# Designing a minibinder against Cas2

The target is the CRISPR-associated endonuclease Cas2 from Duodenibacillus massiliensis: MCCSARYIDLRGRLWKRSGIRGCVLSGEMMSQYTRYLVCYDIQDSKVRRRFFSFLKDLGLVPLQESVFYGDLKPAEARSLGIRAAEMLDSSIDKCFWFPCSLDVDRMRTCVGYKHFVYEDPDGYGFL

The starting design is a minibinder of 65 residues: SLSETQQAAVELAAGAIERGRKVSEEDKRILKGLSPSQWKEAQRAFMEETGSEELLKQFERQLKQ

Here is the predicted structure of the unmutated complex.
Amino acid sequence: MCCSARYIDLRGRLWKRSGIRGCVLSGEMMSQYTRYLVCYDIQDSKVRRRFFSFLKDLGLVPLQESVFYGDLKPAEARSLGIRAAEMLDSSIDKCFWFPCSLDVDRMRTCVGYKHFVYEDPDGYGFL
Amino acid sequence: SLSETQQAAVELAAGAIERGRKVSEEDKRILKGLSPSQWKEAQRAFMEETGSEELLKQFERQLKQ
Repeated sequence: MCCSARYIDLRGRLWKRSGIRGCVLSGEMMSQYTRYLVCYDIQDSKVRRRFFSFLKDLGLVPLQESVFYGDLKPAEARSLGIRAAEMLDSSIDKCFWFPCSLDVDRMRTCVGYKHFVYEDPDGYGFL
Repeated sequence: SLSETQQAAVELAAGAIERGRKVSEEDKRILKGLSPSQWKEAQRAFMEETGSEELLKQFERQLKQ
């Protein structure tokens, strides 16, 4: 039951779209995801490959060249910043990230993304 | 205490395990290098982030030598 409770206890059916509702009573408040775009311009090919792998390991998906998309918890977003500062050379490389409201349905109305596939995490959704 | 790099590795490991994924090889490398006192601190930080003793056991299993 412990494993099942972790995945079901989110009450996702009621709370997915309202990460800000008072109904986030425990795990959902601690586990809430925010959707990000991560954009970078990295000069060295080895560093670029390592950073690409890092973003994939973080659970993000490549949206287009040098742009990743996905959901991060607050601690993960903080850690993205720390790891990027460590991996990248601030004198020649650039990386920024920001929260966005680009859900999958809206992405599919964009040019070139009609068949875009992405699984929203439990608790995604913010009024 | 944990450095920023080590703290980030704990937080990223927590996120991975909460998503049902394995801790990355880079984070494993960082976390396997912790001293015994740093490891206790990492376990506390993991527990603070996840709130789950079951996930903590998974964390410990993945970081075993």

The site spans two helical stretches of the target, one carrying R50, F54, D57 and L58, the other A75, E76, S79, I82, R83 and E86. Target D71 and K73 lie just ahead of the second. The binder lays helix 1 across this surface, with further contacts from the following loop and helix 2.

All structures here are computed, and the effect of each mutation is inferred from the predicted interface rather than measured. Each round mutates the reference, meaning the best design so far. Mutations always refer to binder residues.

## Helix 1 and the loop that follows it

Round 1. What does E4K/E11M/A16L, all in helix 1, do to the starting design?

Prediction: It ranks about the same, and the starting design remains the reference. Binder K4 rests on target I82 as E4 did. M11 still touches target A75 but gives up the glutamate's salt bridge with R78 and hydrogen bond to S79. A16 only grazed target E76, whereas L16 lies against D57. The pose shifts, bringing binder L12 onto target F54 and binder R19 onto target G59. The added packing may offset the lost polar contacts, or neither may matter much.

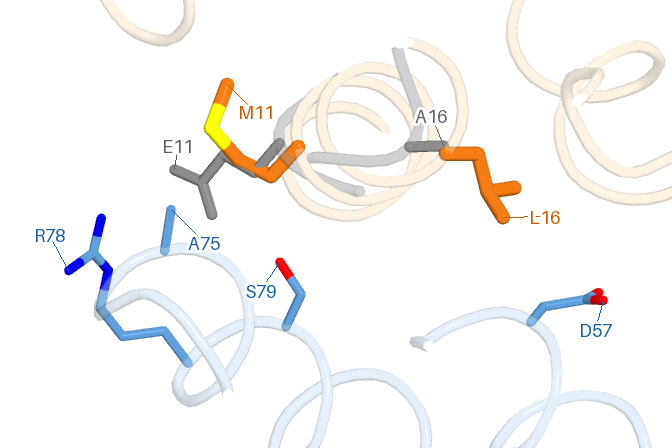
E11M and A16L near target D57, A75, R78 and S79, with old side chains in gray, new ones in orange and target residues in blue. These views use one predicted model apiece and draw its polar contacts as dashes; the discussion ignores those that don't recur across predictions.

Round 2. How does R19L/R21L/S24N, at the end of helix 1 and in the loop, compare?

Prediction: The variant ranks far worse and is dropped. It has no reliable placement on the target. In the reference, binder R19 hydrogen-bonds to the backbone of target L58 and D71 and forms a salt bridge with E76. Binder R21 bonds to the backbone of target K56, while S24 brushes target D57. Leucine side chains can make none of the arginines' bonds, a plausible cause, though the three mutations cannot be separated.

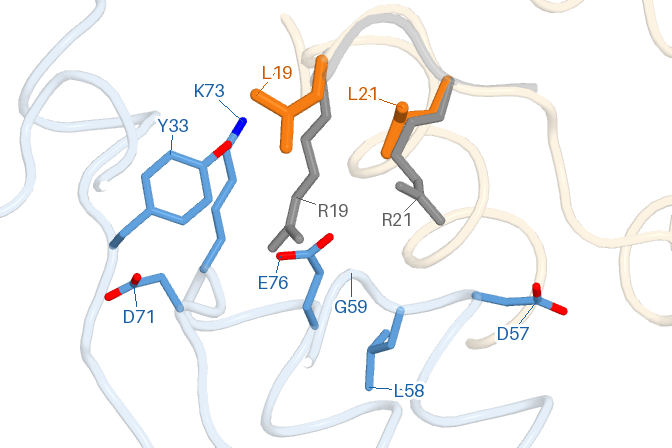
R19L and R21L, with the variant laid onto the earlier pose, near target L58, G59, D71 and E76.

Round 3. What happens with A8E, in helix 1?

Prediction: This mutation alone ranks far worse, so the reference stands. Binder A8 fits its methyl group against target S79 and I82, and with glutamate the model cannot place the binder with confidence. A longer, charged side chain probably has no room where the helices come this close.

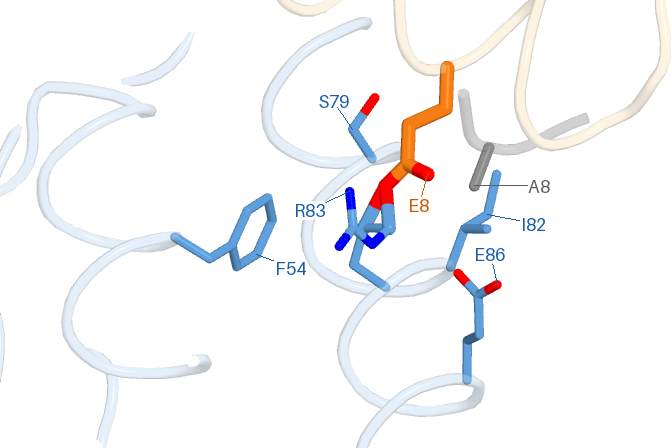
A8E near target F54, S79, I82, R83 and E86.

Round 4. How does E11Y, a turn further along helix 1, fare?

Prediction: It ranks far better and becomes the reference. The pose shifts, and binder Y11 keeps the contact with target A75 while losing the glutamate's bonds to R78 and S79. A broad ring may cover the small, nonpolar alanine better than a flexible chain does, which would also fit the lack of gain in the methionine variant of round 1. The contacts alone do not explain so large an improvement.

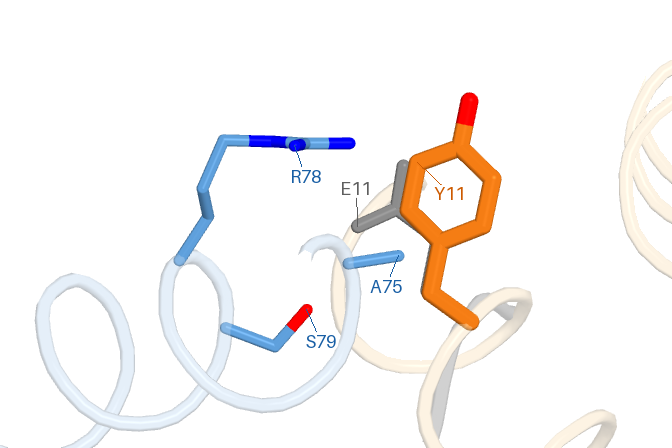
E11Y beside target A75, R78 and S79.

Round 5. Where does G15I/E18A/R19K, late in helix 1, rank?

Prediction: Far worse than the reference, with no dependable pose, and it is discarded. Binder G15 lies just within reach of target E76, so isoleucine could crowd that spot. E18A removes a salt bridge with target K73. R19K keeps the positive charge, but lysine lacks the branched tip that lets arginine bond to target L58, D71 and E76 together. Any of these could contribute.

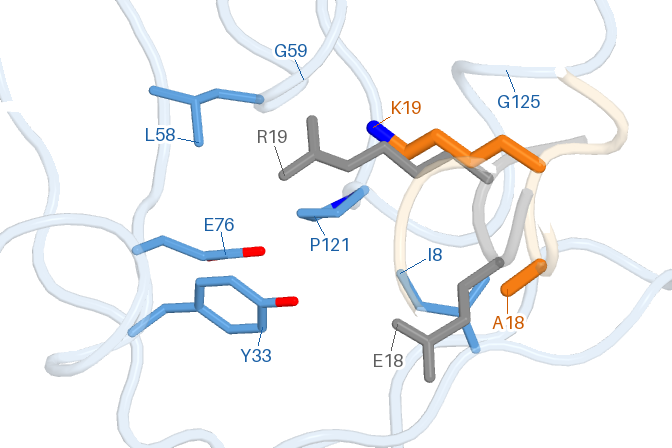
R19K and E18A, with target Y33, L58, G59 and E76 among the residues drawn.

## The patch around target R83 and E86, and positions away from it

Round 6. What comes of T5S/E54R/L55K, in helices 1 and 4?

Prediction: The variant ranks better, and all three mutations are carried forward. Binder S5 retains the threonine's hydrogen bond to target E86 but, lacking its methyl group, no longer packs against that residue. Binder positions 54 and 55 make no lasting contact with the target before or after. They do make the binder more positive, which might act indirectly, but the source of the gain is unclear.

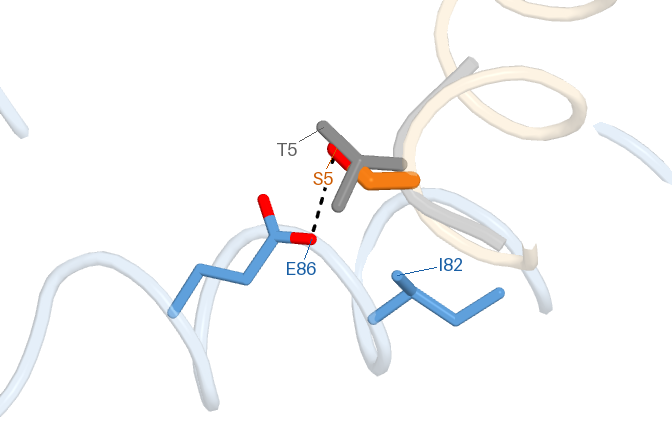
T5S beside target I82 and E86.

Round 7. What is the effect of Q6E/A9S/V23I, in helix 1 and the loop?

Prediction: This set ranks better and becomes the reference. Binder A9 only skimmed target R83, whereas the hydroxyl of S9 hydrogen-bonds to it. Binder S5 now also bonds to R83, through both backbone and side chain, and binder L12 gains contact with target F54. Binder positions 6 and 23 stay clear of steady contact. Small hydrogen-bond acceptors around the target arginine are a reasonable explanation, although A9S is not tested alone.

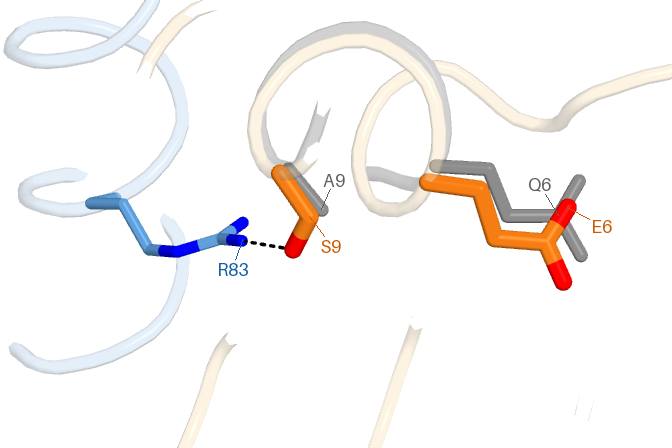
A9S and Q6E, with target R83 drawn.

## The charged rim and the center of the site

Round 8. How does E18K/S24N/E26A, running from helix 1 to helix 2, perform?

Prediction: It ranks far worse and is set aside, with the binder's position left uncertain. In the reference, binder E18 pairs with target K73, S24 lies against target D57, and E26 pairs with target R50. The mutations remove the acidic partner from both salt bridges and put a lysine where it could repel K73. Lost charge complementarity is a likely cause, though the larger N24 may share the blame.

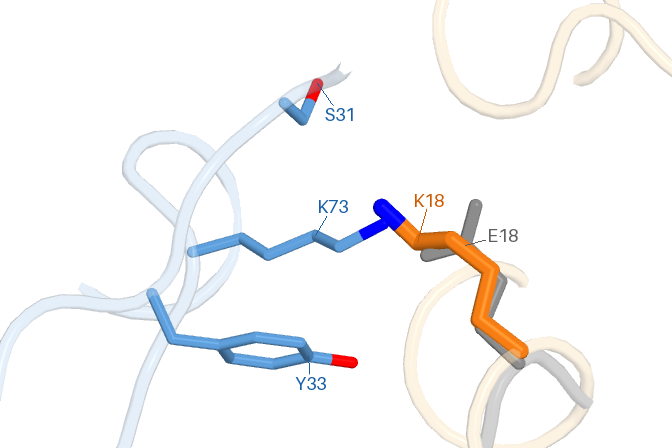
E18K, with the variant laid onto the earlier pose, near target S31, Y33 and K73.

Round 9. What about A8I/D27S/E49R, spread over helices 1, 2 and 3?

Prediction: The combination ranks far worse and is not kept. No trustworthy pose emerges. Isoleucine adds bulk where binder A8 meets target S79 and I82, consistent with the tight fit suggested by round 3. However, D27S also removes a salt bridge with target R83, and E49R puts a positive charge at a position that grazes target S31, K73 and A75. The loss cannot be assigned to size alone.

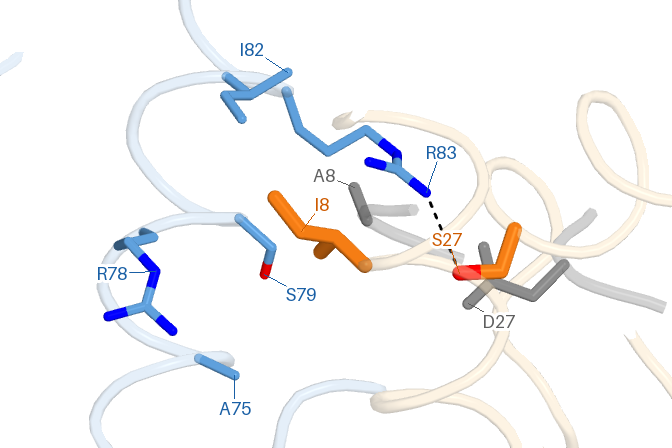
A8I and D27S near target A75, R78, S79, I82 and R83.

Round 10. How does S9E/L12F/E49F, in helices 1 and 3, measure up?

Prediction: It ranks far worse, leaving the reference in place. Binder E9 turns the hydrogen bond with target R83 into a salt bridge. F12 adds target L58 to the leucine's contacts with F54, S79 and R83. F49 presses on target K73, A75 and E76, and its backbone bonds to K73. Meanwhile, binder S5 loses its bonds to R83, and A8 comes away from target I82. The larger side chains may pry the start of helix 1 off the target, costing more than their new contacts return.

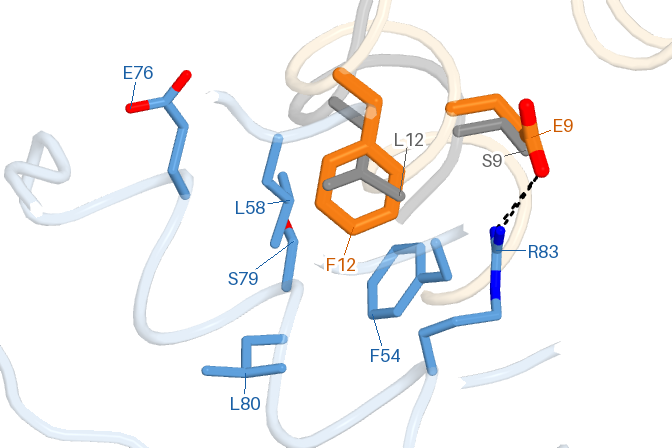
L12F and S9E near target F54, L58, E76, S79, L80 and R83.

Round 11. What does S24H, in the loop, do?

Prediction: Histidine ranks worse here, so serine stays. Binder H24 keeps the packing on target D57 and adds a hydrogen bond to it, and binder L12 gains contact with target L58. The salt bridge between binder E26 and target R50 disappears, however. The bulkier ring may nudge the start of helix 2 away from that partner.

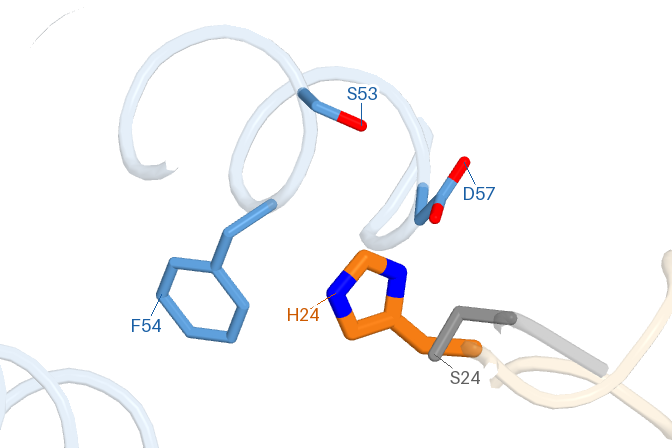
S24H beside target S53, F54 and D57.

Round 12. How does Y11H, in helix 1, compare?

Prediction: The ranking is about level, and the reference keeps its tyrosine. Binder H11 rests on target A75 just as Y11 does. This suggests that a flat ring is what suits the position and that the tyrosine hydroxyl is dispensable.

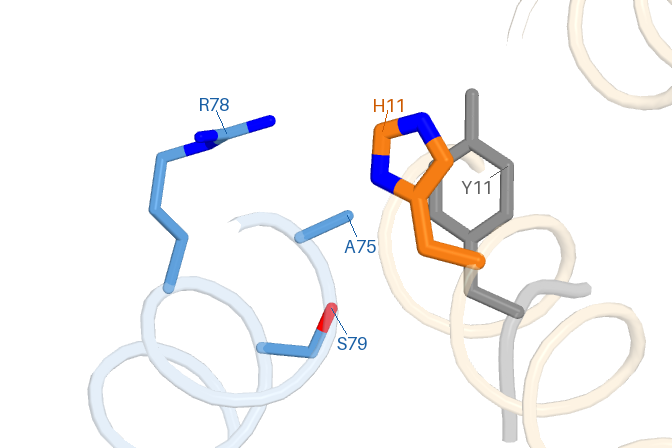
Y11H beside target A75, R78 and S79.

Round 13. What follows from S9R/S24P/E49L, in helix 1, the loop and helix 3?

Prediction: The variant ranks worse and is left behind. Binder R9 replaces a hydrogen bond to target R83 with packing that brings like charges together. P24 still lies against target D57, while L49 packs on target K73 and E76 and makes a backbone bond to K73. In the shifted pose, binder L12 gains target L58 and E76, and binder R19 packs on L58, but both S5 and L12 lose hold of R83. As in round 10, a long residue at position 9 accompanies a disrupted R83 patch, so size may matter as well as charge. Neither round isolates it.

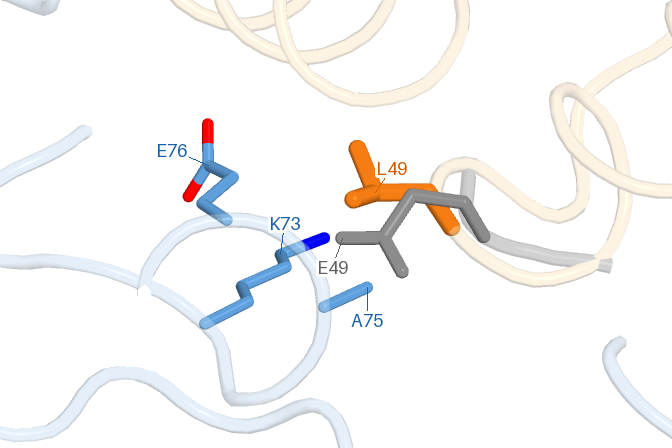
E49L near target K73, A75 and E76, with the old binder laid onto the new pose.

## The two ends of helix 1

Round 14. Where does E4D, near the binder's N terminus, rank?

Prediction: About even with the reference, which is retained. Binder E4 packs on target I82, and the shorter aspartate hardly reaches it. Together with the lysine in round 1, this suggests that the contact contributes little.

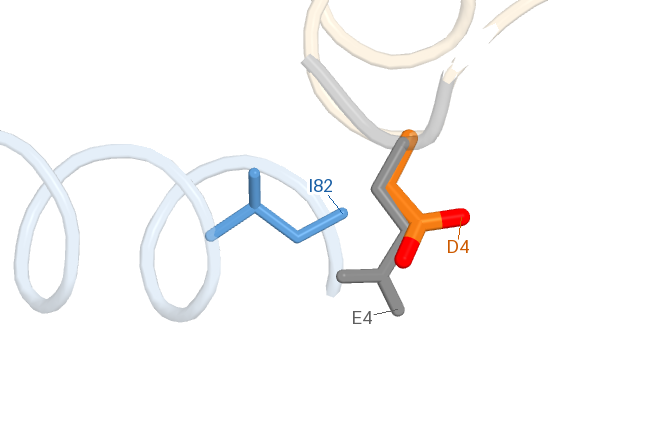
E4D beside target I82.

Round 15. How does R19M, at the other end of helix 1, fare?

Prediction: Methionine ranks worse, and arginine is kept. The bonds from binder R19 to the backbone of target L58 and D71 vanish, as does its salt bridge with E76. M19 settles against target Y33 and P121 instead. The pose shifts, with binder R21 bonding to the backbone of target L58 and binder L12 leaving target F54. Nonpolar packing seems an incomplete substitute for the arginine's polar network. The drop is smaller than in rounds 2 and 5, so the other mutations or the particular replacement probably mattered there too.

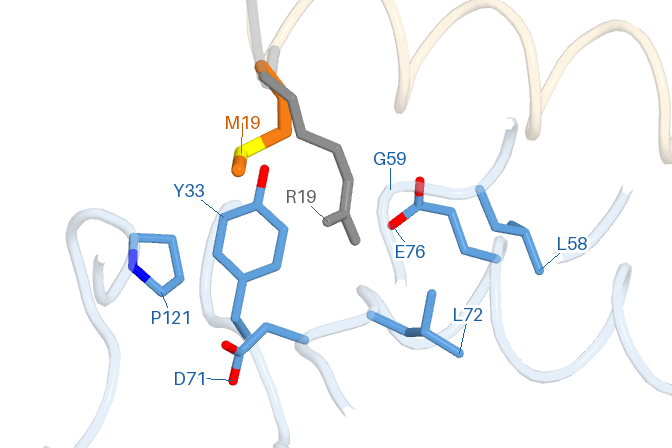
R19M near target Y33, L58, G59, D71, E76 and P121.

Round 16. What happens with S5D/G15D/I30A, in helices 1 and 2?

Prediction: It ranks far worse and is rejected, with no well-defined complex. Binder S5 bonds to target R83 and E86, and an aspartate there could repel E86. D15 would likewise put a negative charge near target E76, where glycine takes up almost no room. I30A trims a side chain that only brushes target R83 but may support the binder's fold. Their separate effects are unknown.

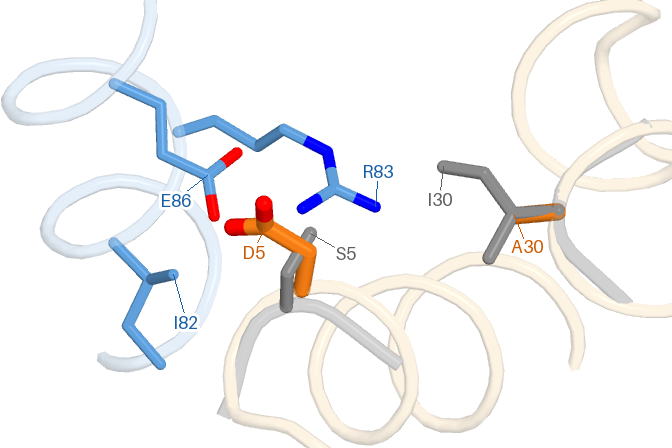
S5D and I30A, with the variant laid onto the earlier pose, near target I82, R83 and E86.

## The complex as a whole

The best design is the reference from round 7, carrying T5S/Q6E/A9S/E11Y/V23I/E54R/L55K. It ranks far better than the start, and its predicted interface is confident.

Its sequence is: SLSESEQASVYLAAGAIERGRKISEEDKRILKGLSPSQWKEAQRAFMEETGSERKLKQFERQLKQ

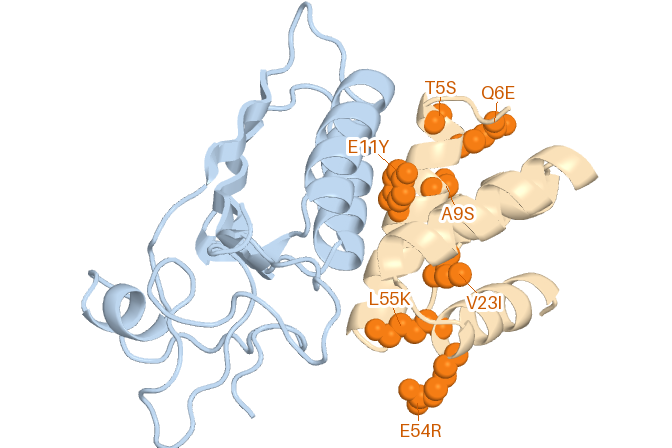
The whole final complex, with the target in pale blue, the binder in pale orange and side chains that differ from the start as orange spheres.

## What this target wants from a binder

The predictions favor a closely fitted helix 1. The clearest evidence comes from single mutations, which support a ring (tyrosine or histidine) at binder position 11 over target A75, alanine at 8 against target S79 and I82, and arginine at 19 to engage target E76 and the backbone of L58 and D71. In the loop, a small serine at 24 is preferred beside target D57.

With less certainty, because these positions changed only in groups, the predictions favor serines at binder positions 5 and 9 around target R83 and E86, leucine at 12 against target F54, and glycine at 15. They also favor keeping binder E18, E26 and D27 opposite target K73, R50 and R83, respectively. Position 4 appears tolerant.

The changes to avoid are added bulk where the binder sits close to the target, like charges facing each other, and nonpolar replacements for R19. New contacts are no guarantee of tighter predicted binding, particularly when they come at the cost of the bonds to target R83 or R50.